# Shaping an antibody Fv against HipB

The starting design is an antibody Fv, a VH domain paired with a VL domain, and the prediction cannot settle on how it sits against its target. That target is HipB, an antitoxin from Escherichia coli.

Target sequence: MMSFQKIYSPTQLANAMKLVRQQNGWTQSELAKKIGIKQATISNFENNPDNTTLTTFFKILQSLELSMTLCDAKNASPESTEQQNLEW

Starting design: VH: QVQLQQSGPRLVRPSQTLSLTCAISGDSISSTNAAWSWIRQSPSRGLEWLGRTFYINRWHNDYAVSVKSRITVNPDTSRNQFTLQLNSVTPEDTALYYCAREYSPKPGSFPYYLDYWGQGTLVTVSS VL: QSALTQPASVSGSPGQSITISCTGTSSDKVLFLLLNWYQQHPDKAPKVLLYEVSKRLSGVSSRFSGSKSGNTASLTISGLQAEDQADYHCSSYAFDNTIVFGGGTKLTVL

Predicted structure:
């Protein structure tokens, strides 16, 4: 069963994505090279995400091999995600 | 100095609702640098995090899967306190209950650790 | 079953170094970079010693250090003292934002 991390703010989003990068042992420079942006852009996202554009956010998200799903909070559950995803 | 003071009954009958209150001094329950949690401890289960309440633009809750169907954690901003309600208790809910602050140095980030704890309340669930 | 496993007990003599382990049972359930260590003396609430694996809280003795390798985090107490006799708990965040504690380790100072 797959767990969904709930995100309540840009800061939490940046923190969660930084942890994914770190758990995979990837450096900011490696990700920046992969998606054609400056390392400083990733650093700024991770530390001060409030001014990061949605375009930059999605580039970083994709470089981490992540995708975005929007769920109704009342329907989101770690134990039932497989069936809820099929019912979208 | 942050202090958490617990109150509530120490004996609860099976099938009833366990209710505890945690009063906060030295900090605001609405702080964006904190989340407010309940934890319990028993010889058989050790420390078990139950749930939290926290404020980011509105009030939110996270609950442990094991109690999610029975638990409610509510803030009371006017009294600067938060409560635990655990419905339909059984003797397995007998434990030492703590409230605690989860500290977050960046507003809105995930908390780092539990830095201030209440004094603990031993709740016995028994006929 | 807890996603974090600790030995039930560890012992050591004054002046020795001891290590308490905390092992994850699934990499998709806990965020080891956010692993914390708590000390708990009898009849008292836990007190945080280390956060993010190895960062010490202000006022925590440098005798306490933390590390990780793979899915195992370790708390090391050097120069063991009688006052170090306590229960030690690791904890971390699960991927669903919940907090998970290890089962705890009782340290006996001989």
């Amino acid at each position: 069963m797959m767990s969904f991390q709930k995100i309540y703010s840009p800061t939490q989003l940046a923190n969660a994505m930084k942890l994914v990068r770190q758990q995979n042992g990837w450096t900011q420079s490696e990700l920046a090279k992969k998606i054609g942006i400056k390392q400083a852009t990733i650093s700024n996202f991770e530390n001060n995400p409030d001014n990061t554009t949605l375009t930059t956010f999605f580039k970083i998200l994709q470089s981490l091999e992540l995708s975005m799903t929007l769920c109704d909070a009342k329907n989101a559950s770690p134990e039932s995600t497989e069936q809820q995803n099929l019912e979208w | 100095q942050v202090q958490l003071q617990q109150s509530g009954p120490r004996l609860v009958r099976p099938s009833q609702t366990l209710s505890l209150t945690c009063a906060i001094s030295g900090d605001s329950i609405s702080s964006t640098n904190a989340a407010w949690s309940w934890i319990r401890q028993s010889p058989s289960r050790g420390l078990e995090w139950l749930g939290r309440t926290f404020y980011i633009n509105r009030w939110h809750n996270d609950y442990a899967v094991s109690v999610k169907s029975r638990i409610t954690v509510n803030p009371d901003t006017s009294r600067n306190q938060f409560t635990l309600q655990l419905n339909s208790v059984t003797p397995e809910d007998t434990a030492l209950y703590y409230c605690a602050r989860e500290y977050s140095p960046k507003p809105g980030s995930f908390p780092y650790y539990l830095d201030y704890w209440g004094q603990g309340t031993l709740v016995t669930v028994s006929s | 079953q807890s996603a974090l496993t600790q030995p039930a007990s560890v012992s050591g003599s004054p002046g020795q170094s001891i290590t308490i382990s905390c092992t994850g049972t699934s990499s998709d359930k806990v965020l080891f970079l956010l692993l914390n260590w708590y000390q708990q003396h009898p009849d008292k609430a836990p007190k945080v010693l280390l956060y993010e694996v190895s960062k010490r809280l202000s006022g925590v003795s440098s005798r306490f250090s933390g590390s990780k390798s793979g899915n195992t985090a370790s708390l090391t107490i050097s120069g063991l003292q009688a006052e170090d006799q306590a229960d030690y708990h690791c904890s971390s965040y699960a991927f669903d934002n919940t907090i998970v504690f290890g089962g705890g380790t009782k340290l006996t100072v001989l």

Every structure and every effect on binding here comes from a prediction model, not from measurement. Each mutant is compared with the parent, the best design so far. Numbering runs sequentially along each chain and follows no antibody scheme. Binder residues carry VH or VL, and the others belong to HipB.

## The CDR3 loops

What happens with G to F at position 108 and S to F at position 109 in VH CDR3, plus F to D at position 95 in VL CDR3? The mutant scores below the parent and is dropped. Neither design docks reliably, so contacts cannot say why.

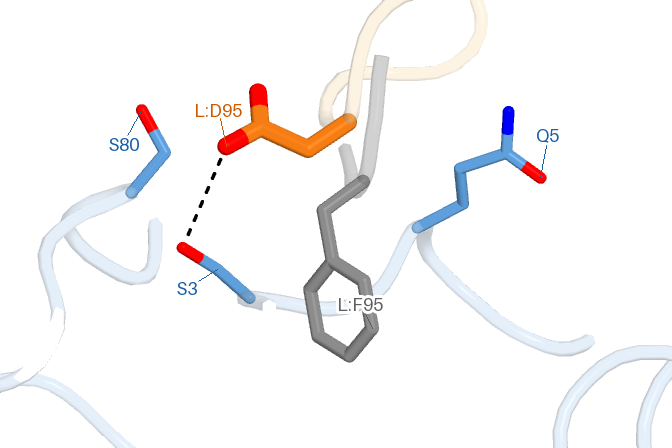
VL F to D at position 95 with HipB S3, Q5 and S80, showing the old side chain in gray, the new in orange and the target in blue. Here and below, any dashes link polar atoms that lie close in one sampled model; the description keeps to bonds found in a majority of the models.

What about two histidines in VH CDR3, K to H at position 106 and F to H at position 110? Predicted affinity falls. The placement remains too uncertain to interpret, and the starting design stays the parent.

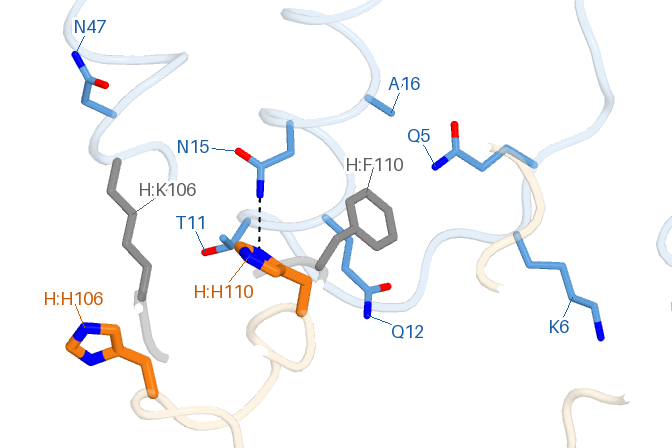
VH K to H at position 106 and F to H at position 110, with HipB T11, Q12, N15 and N47.

How does the Fv respond to VH G to N at position 108 with VL D to W at position 96? It scores far above the parent, and both swaps are carried forward. A defined pose appears, in which the backbone of VH N108 hydrogen bonds to HipB S9. VL W96 pairs backbone to backbone with HipB F4 and rests against F4, K6, A76, S77 and P78. The two loops may anchor the Fv together, though their shares of the gain cannot be separated.

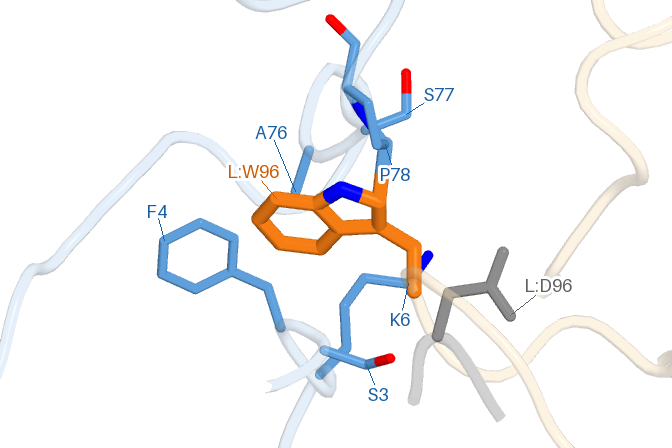
VL D to W at position 96, with HipB F4, K6, A76, S77 and P78.

## VH position 106 and the flanking loops

Does K to T at position 106 in VH, with S to V at position 26 in VL CDR1, make a difference? The pair is predicted to be neutral and is not kept. VH position 106 trades a glancing touch on HipB N47 for one on T11, while VL position 26 has no lasting contact in either form. Both seem peripheral.

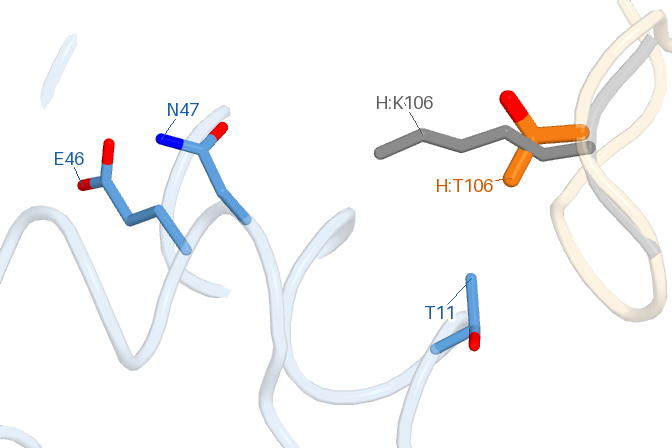
VH K to T at position 106, with HipB T11, E46 and N47.

And H to L at position 60 in VH CDR2, with VH K to F at position 106? The modelled interaction gets weaker. Leucine lies against HipB Y8 as histidine does, but the hydrogen bond from VH framework residue D62 to Y8 disappears, and VH F106 finds no steady partner. A disturbed polar setting around Y8 is one possible cause.

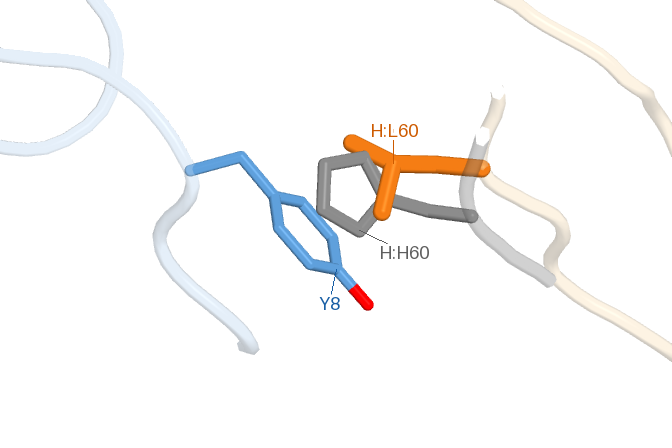
VH H to L at position 60, with HipB Y8.

Within VL CDR1, what comes of V to F at position 30 and L to I at position 34? Predicted affinity is about unchanged, and the parent stays. Where valine only grazes HipB Q23, the larger VL F30 reaches S3, Q5 and L19. However, VL positions 33 and 34 both let go of HipB L19, so gains and losses may cancel.

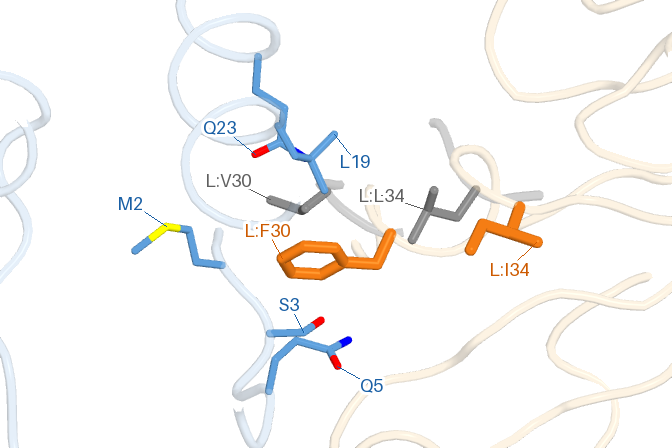
VL V to F at position 30 and L to I at position 34, with HipB S3, Q5, L19 and Q23.

## VL CDR3 and the N-terminal stretch of HipB

What follows from VH H to I at position 60 with VL F to W at position 95? This combination is predicted to be deleterious. VH I60 still meets HipB Y8, and VL W95 keeps the contact with S3 while adding P78 and T81. These contacts do not explain the decline, although both mutants that replace VH H60 score below their parent.

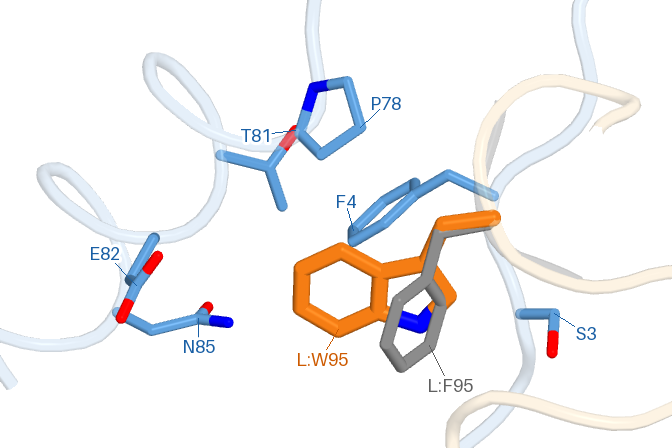
VL F to W at position 95, with HipB S3, P78 and T81.

How do VH S to F at position 109 and VL F to D at position 95 fare in this parent? The mutant scores level with it and is set aside. VL D95 stays against HipB S3 and adds a hydrogen bond to the F4 backbone. VH F109 exchanges serine's hydrogen bond to N15 for packing against T11 and N15, while neighbouring VH F110 loses packing with I7, N15 and A16. It looks like an even trade.

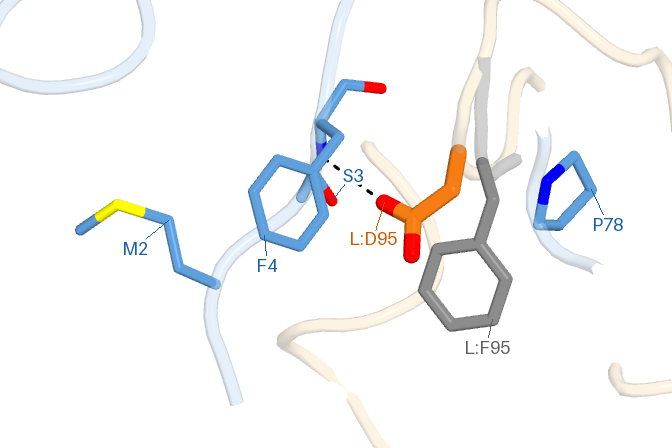
VL F to D at position 95, with HipB M2, S3, F4 and P78.

What if VH N to Q at position 108 joins VL L to N at position 33 and VL N to F at position 97? Predicted affinity falls sharply, and the pose is no longer reliable. In the parent, VH N108 bonds to HipB S9, VL L33 covers L19, and VL N97 sits against Q5 and K6 and hydrogen bonds to the K6 backbone. A phenylalanine side chain cannot make that bond, and asparagine is a poor partner for leucine, so either VL swap could contribute.

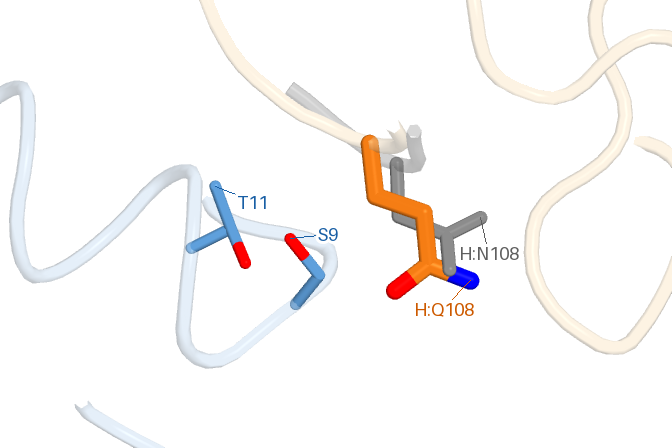
VH N to Q at position 108, with HipB S9 and T11.

Where do two aromatics lead, VH N to F at position 108 and VL N to Y at position 97? The mutant scores far below the parent, again without a settled pose. Since VL L33 is untouched here, replacing the two asparagines is enough for a large loss. Bulky rings may not fit where these small residues approach HipB S9 and K6.

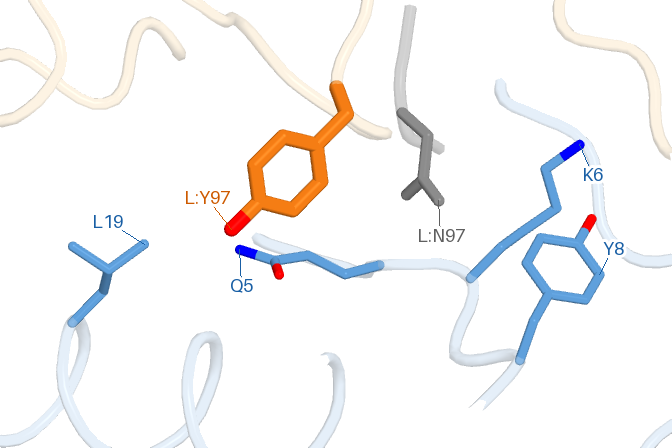
VL N to Y at position 97, with HipB Q5, K6, Y8 and L19.

What is the effect of VH S to N at position 109, VL K to S at position 29 and VL W to N at position 96? Together they are predicted to be neutral, so the parent stands. VH N109 preserves the hydrogen bond to HipB N15, and VL position 29, previously free, bonds through its backbone to Q23. VL N96 gives up tryptophan's contacts with A76, S77 and P78 but retains the backbone pairing with F4, suggesting that the big ring is dispensable.

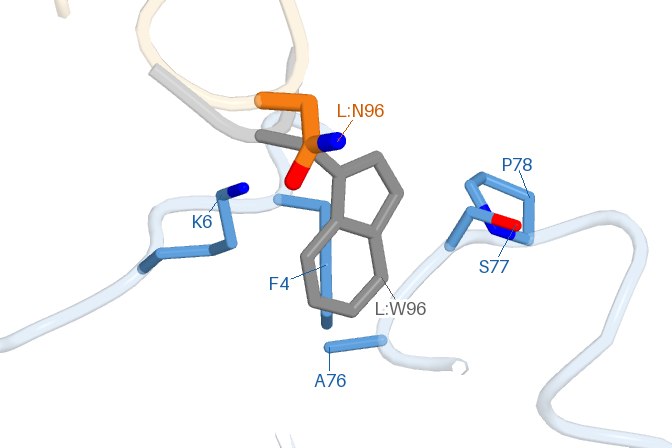
VL W to N at position 96, with HipB F4, K6, A76, S77 and P78.

How about VH K to N at position 106 with VL F to I at position 95? The modelled interaction holds steady, and neither swap is kept. VH position 106 loses only its faint touch on HipB N47. VL position 95 moves its packing from S3 to F4 and P78 as VL W96 stops packing against F4, apparently just redistributing contact.

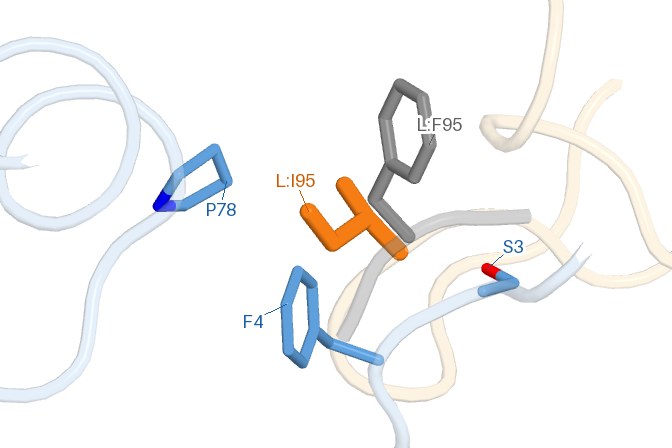
VL F to I at position 95, with HipB S3, F4 and P78.

## The tip of VH CDR3

What do VH N to Q at position 108, VH F to N at position 110 and VL L to S at position 33 do together? Predicted affinity falls, and the pose shifts. VH Q108 keeps the backbone bond to HipB S9. Phenylalanine at VH position 110 spans I7, Q12, N15 and A16, whereas asparagine only leans on Q12 and bonds to N15. VL S33 merely brushes L19, which VL L34 also releases. Lost hydrophobic packing is a plausible cause.

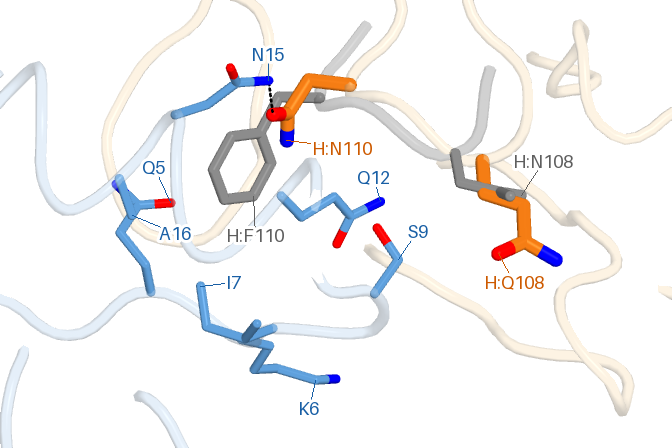
VH N to Q at position 108 and F to N at position 110, with HipB I7, S9, Q12, N15 and A16.

And VH P to Q at position 107, VH N to L at position 108 and VL S to T at position 27? The trio is predicted to be deleterious. Each site keeps its contact, respectively a light touch on HipB T11, the backbone bond to S9 and a light touch on M1. The losses lie elsewhere, including VH I56 against Y8 and VH F110 against N15. Proline and asparagine often shape turns, so the loop's geometry may have changed.

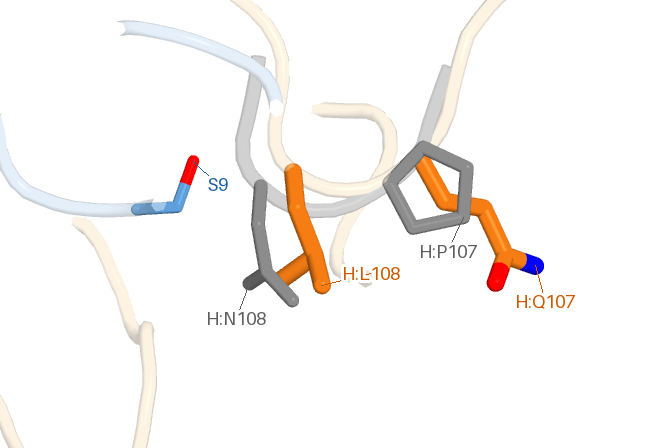
VH P to Q at position 107 and N to L at position 108, with HipB S9.

## The VL loops around HipB F4

What happens in VL CDR3 with F to S at position 95 and W to G at position 96? The mutant scores slightly above the parent and replaces it. VL S95 still contacts HipB S3 and adds a hydrogen bond to the F4 backbone. VL G96 sheds all of tryptophan's packing yet keeps the backbone pairing with F4. This stretch seems to depend more on hydrogen bonds than on aromatic bulk.

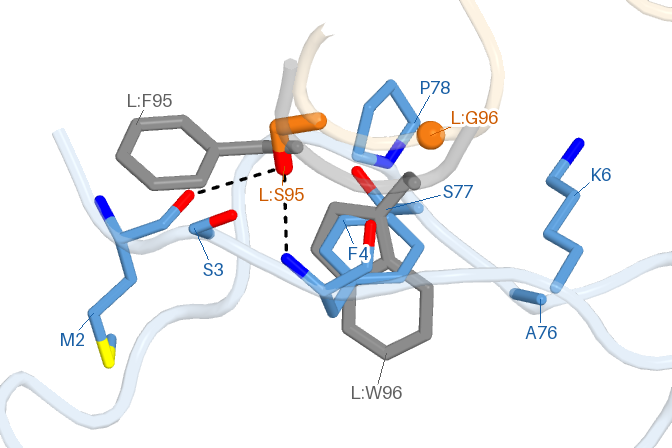
VL F to S at position 95 and W to G at position 96, with HipB S3, F4, K6 and P78.

From this parent, what comes of VH S to G at position 109, VL V to I at position 30 and VL L to Y at position 31? Predicted affinity rises slightly, and all three swaps are kept. VL I30 nestles against HipB L19, V20 and Q23, where valine only skims Q23. Unlike the uninvolved leucine, VL Y31 lies against Q5 and hydrogen bonds to the backbone of F4 and Q5. VH position 109 makes only faint contact before and after, so the VL swaps are the likelier contributors, though none is tested alone.

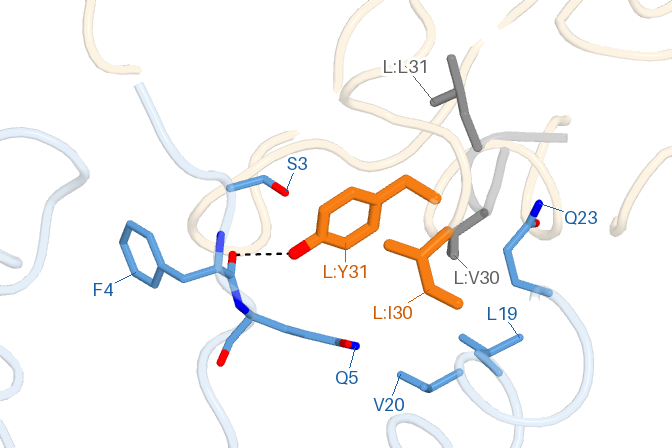
VL V to I at position 30 and L to Y at position 31, with HipB F4, Q5, L19, V20 and Q23.

## The whole interface

That mutant is the best design overall: VH: QVQLQQSGPRLVRPSQTLSLTCAISGDSISSTNAAWSWIRQSPSRGLEWLGRTFYINRWHNDYAVSVKSRITVNPDTSRNQFTLQLNSVTPEDTALYYCAREYSPKPNGFPYYLDYWGQGTLVTVSS VL: QSALTQPASVSGSPGQSITISCTGTSSDKIYFLLLNWYQQHPDKAPKVLLYEVSKRLSGVSSRFSGSKSGNTASLTISGLQAEDQADYHCSSYASGNTIVFGGGTKLTVL

It differs from the start by carrying N108 and G109 in VH, and I30, Y31, S95 and G96 in VL. It scores far above the starting design, although confidence in its predicted interface is only moderate.

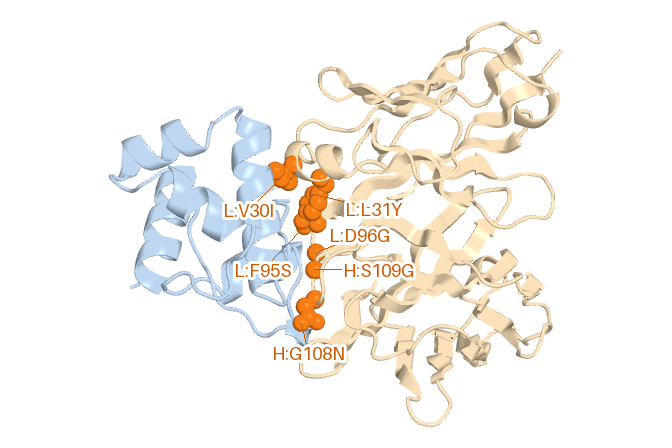
The final complex, with HipB in pale blue, the Fv in pale orange and side chains that differ from the start as orange spheres.

The predictions favor a binder that hydrogen bonds to HipB's backbone from F4 to K6. VL S95, G96 and N97 do this from CDR3, with VL Y31 reaching in from CDR1. Small residues suffice at VL positions 95 and 96, and a compact polar side chain seems to suit VL position 97. On the helical patch at HipB L19, V20 and Q23, the predictions favor aliphatic side chains at VL positions 30, 33 and 34.

VH F54, I56 and H60 surround HipB Y8, while the acidic VH D62 hydrogen bonds to it and forms a salt bridge with K6. Asparagine is favored at VH position 108 beside S9, and phenylalanine at VH position 110 against Q12. VH positions 106 and 109 appear more tolerant.

Because every mutant combines swaps, these preferences are inferences. With that caveat, the predictions argue against aromatics at VL position 97, small polar residues at VL position 33 or in place of VH F110, aliphatic replacements for VH H60, and side chains larger than asparagine at VH position 108.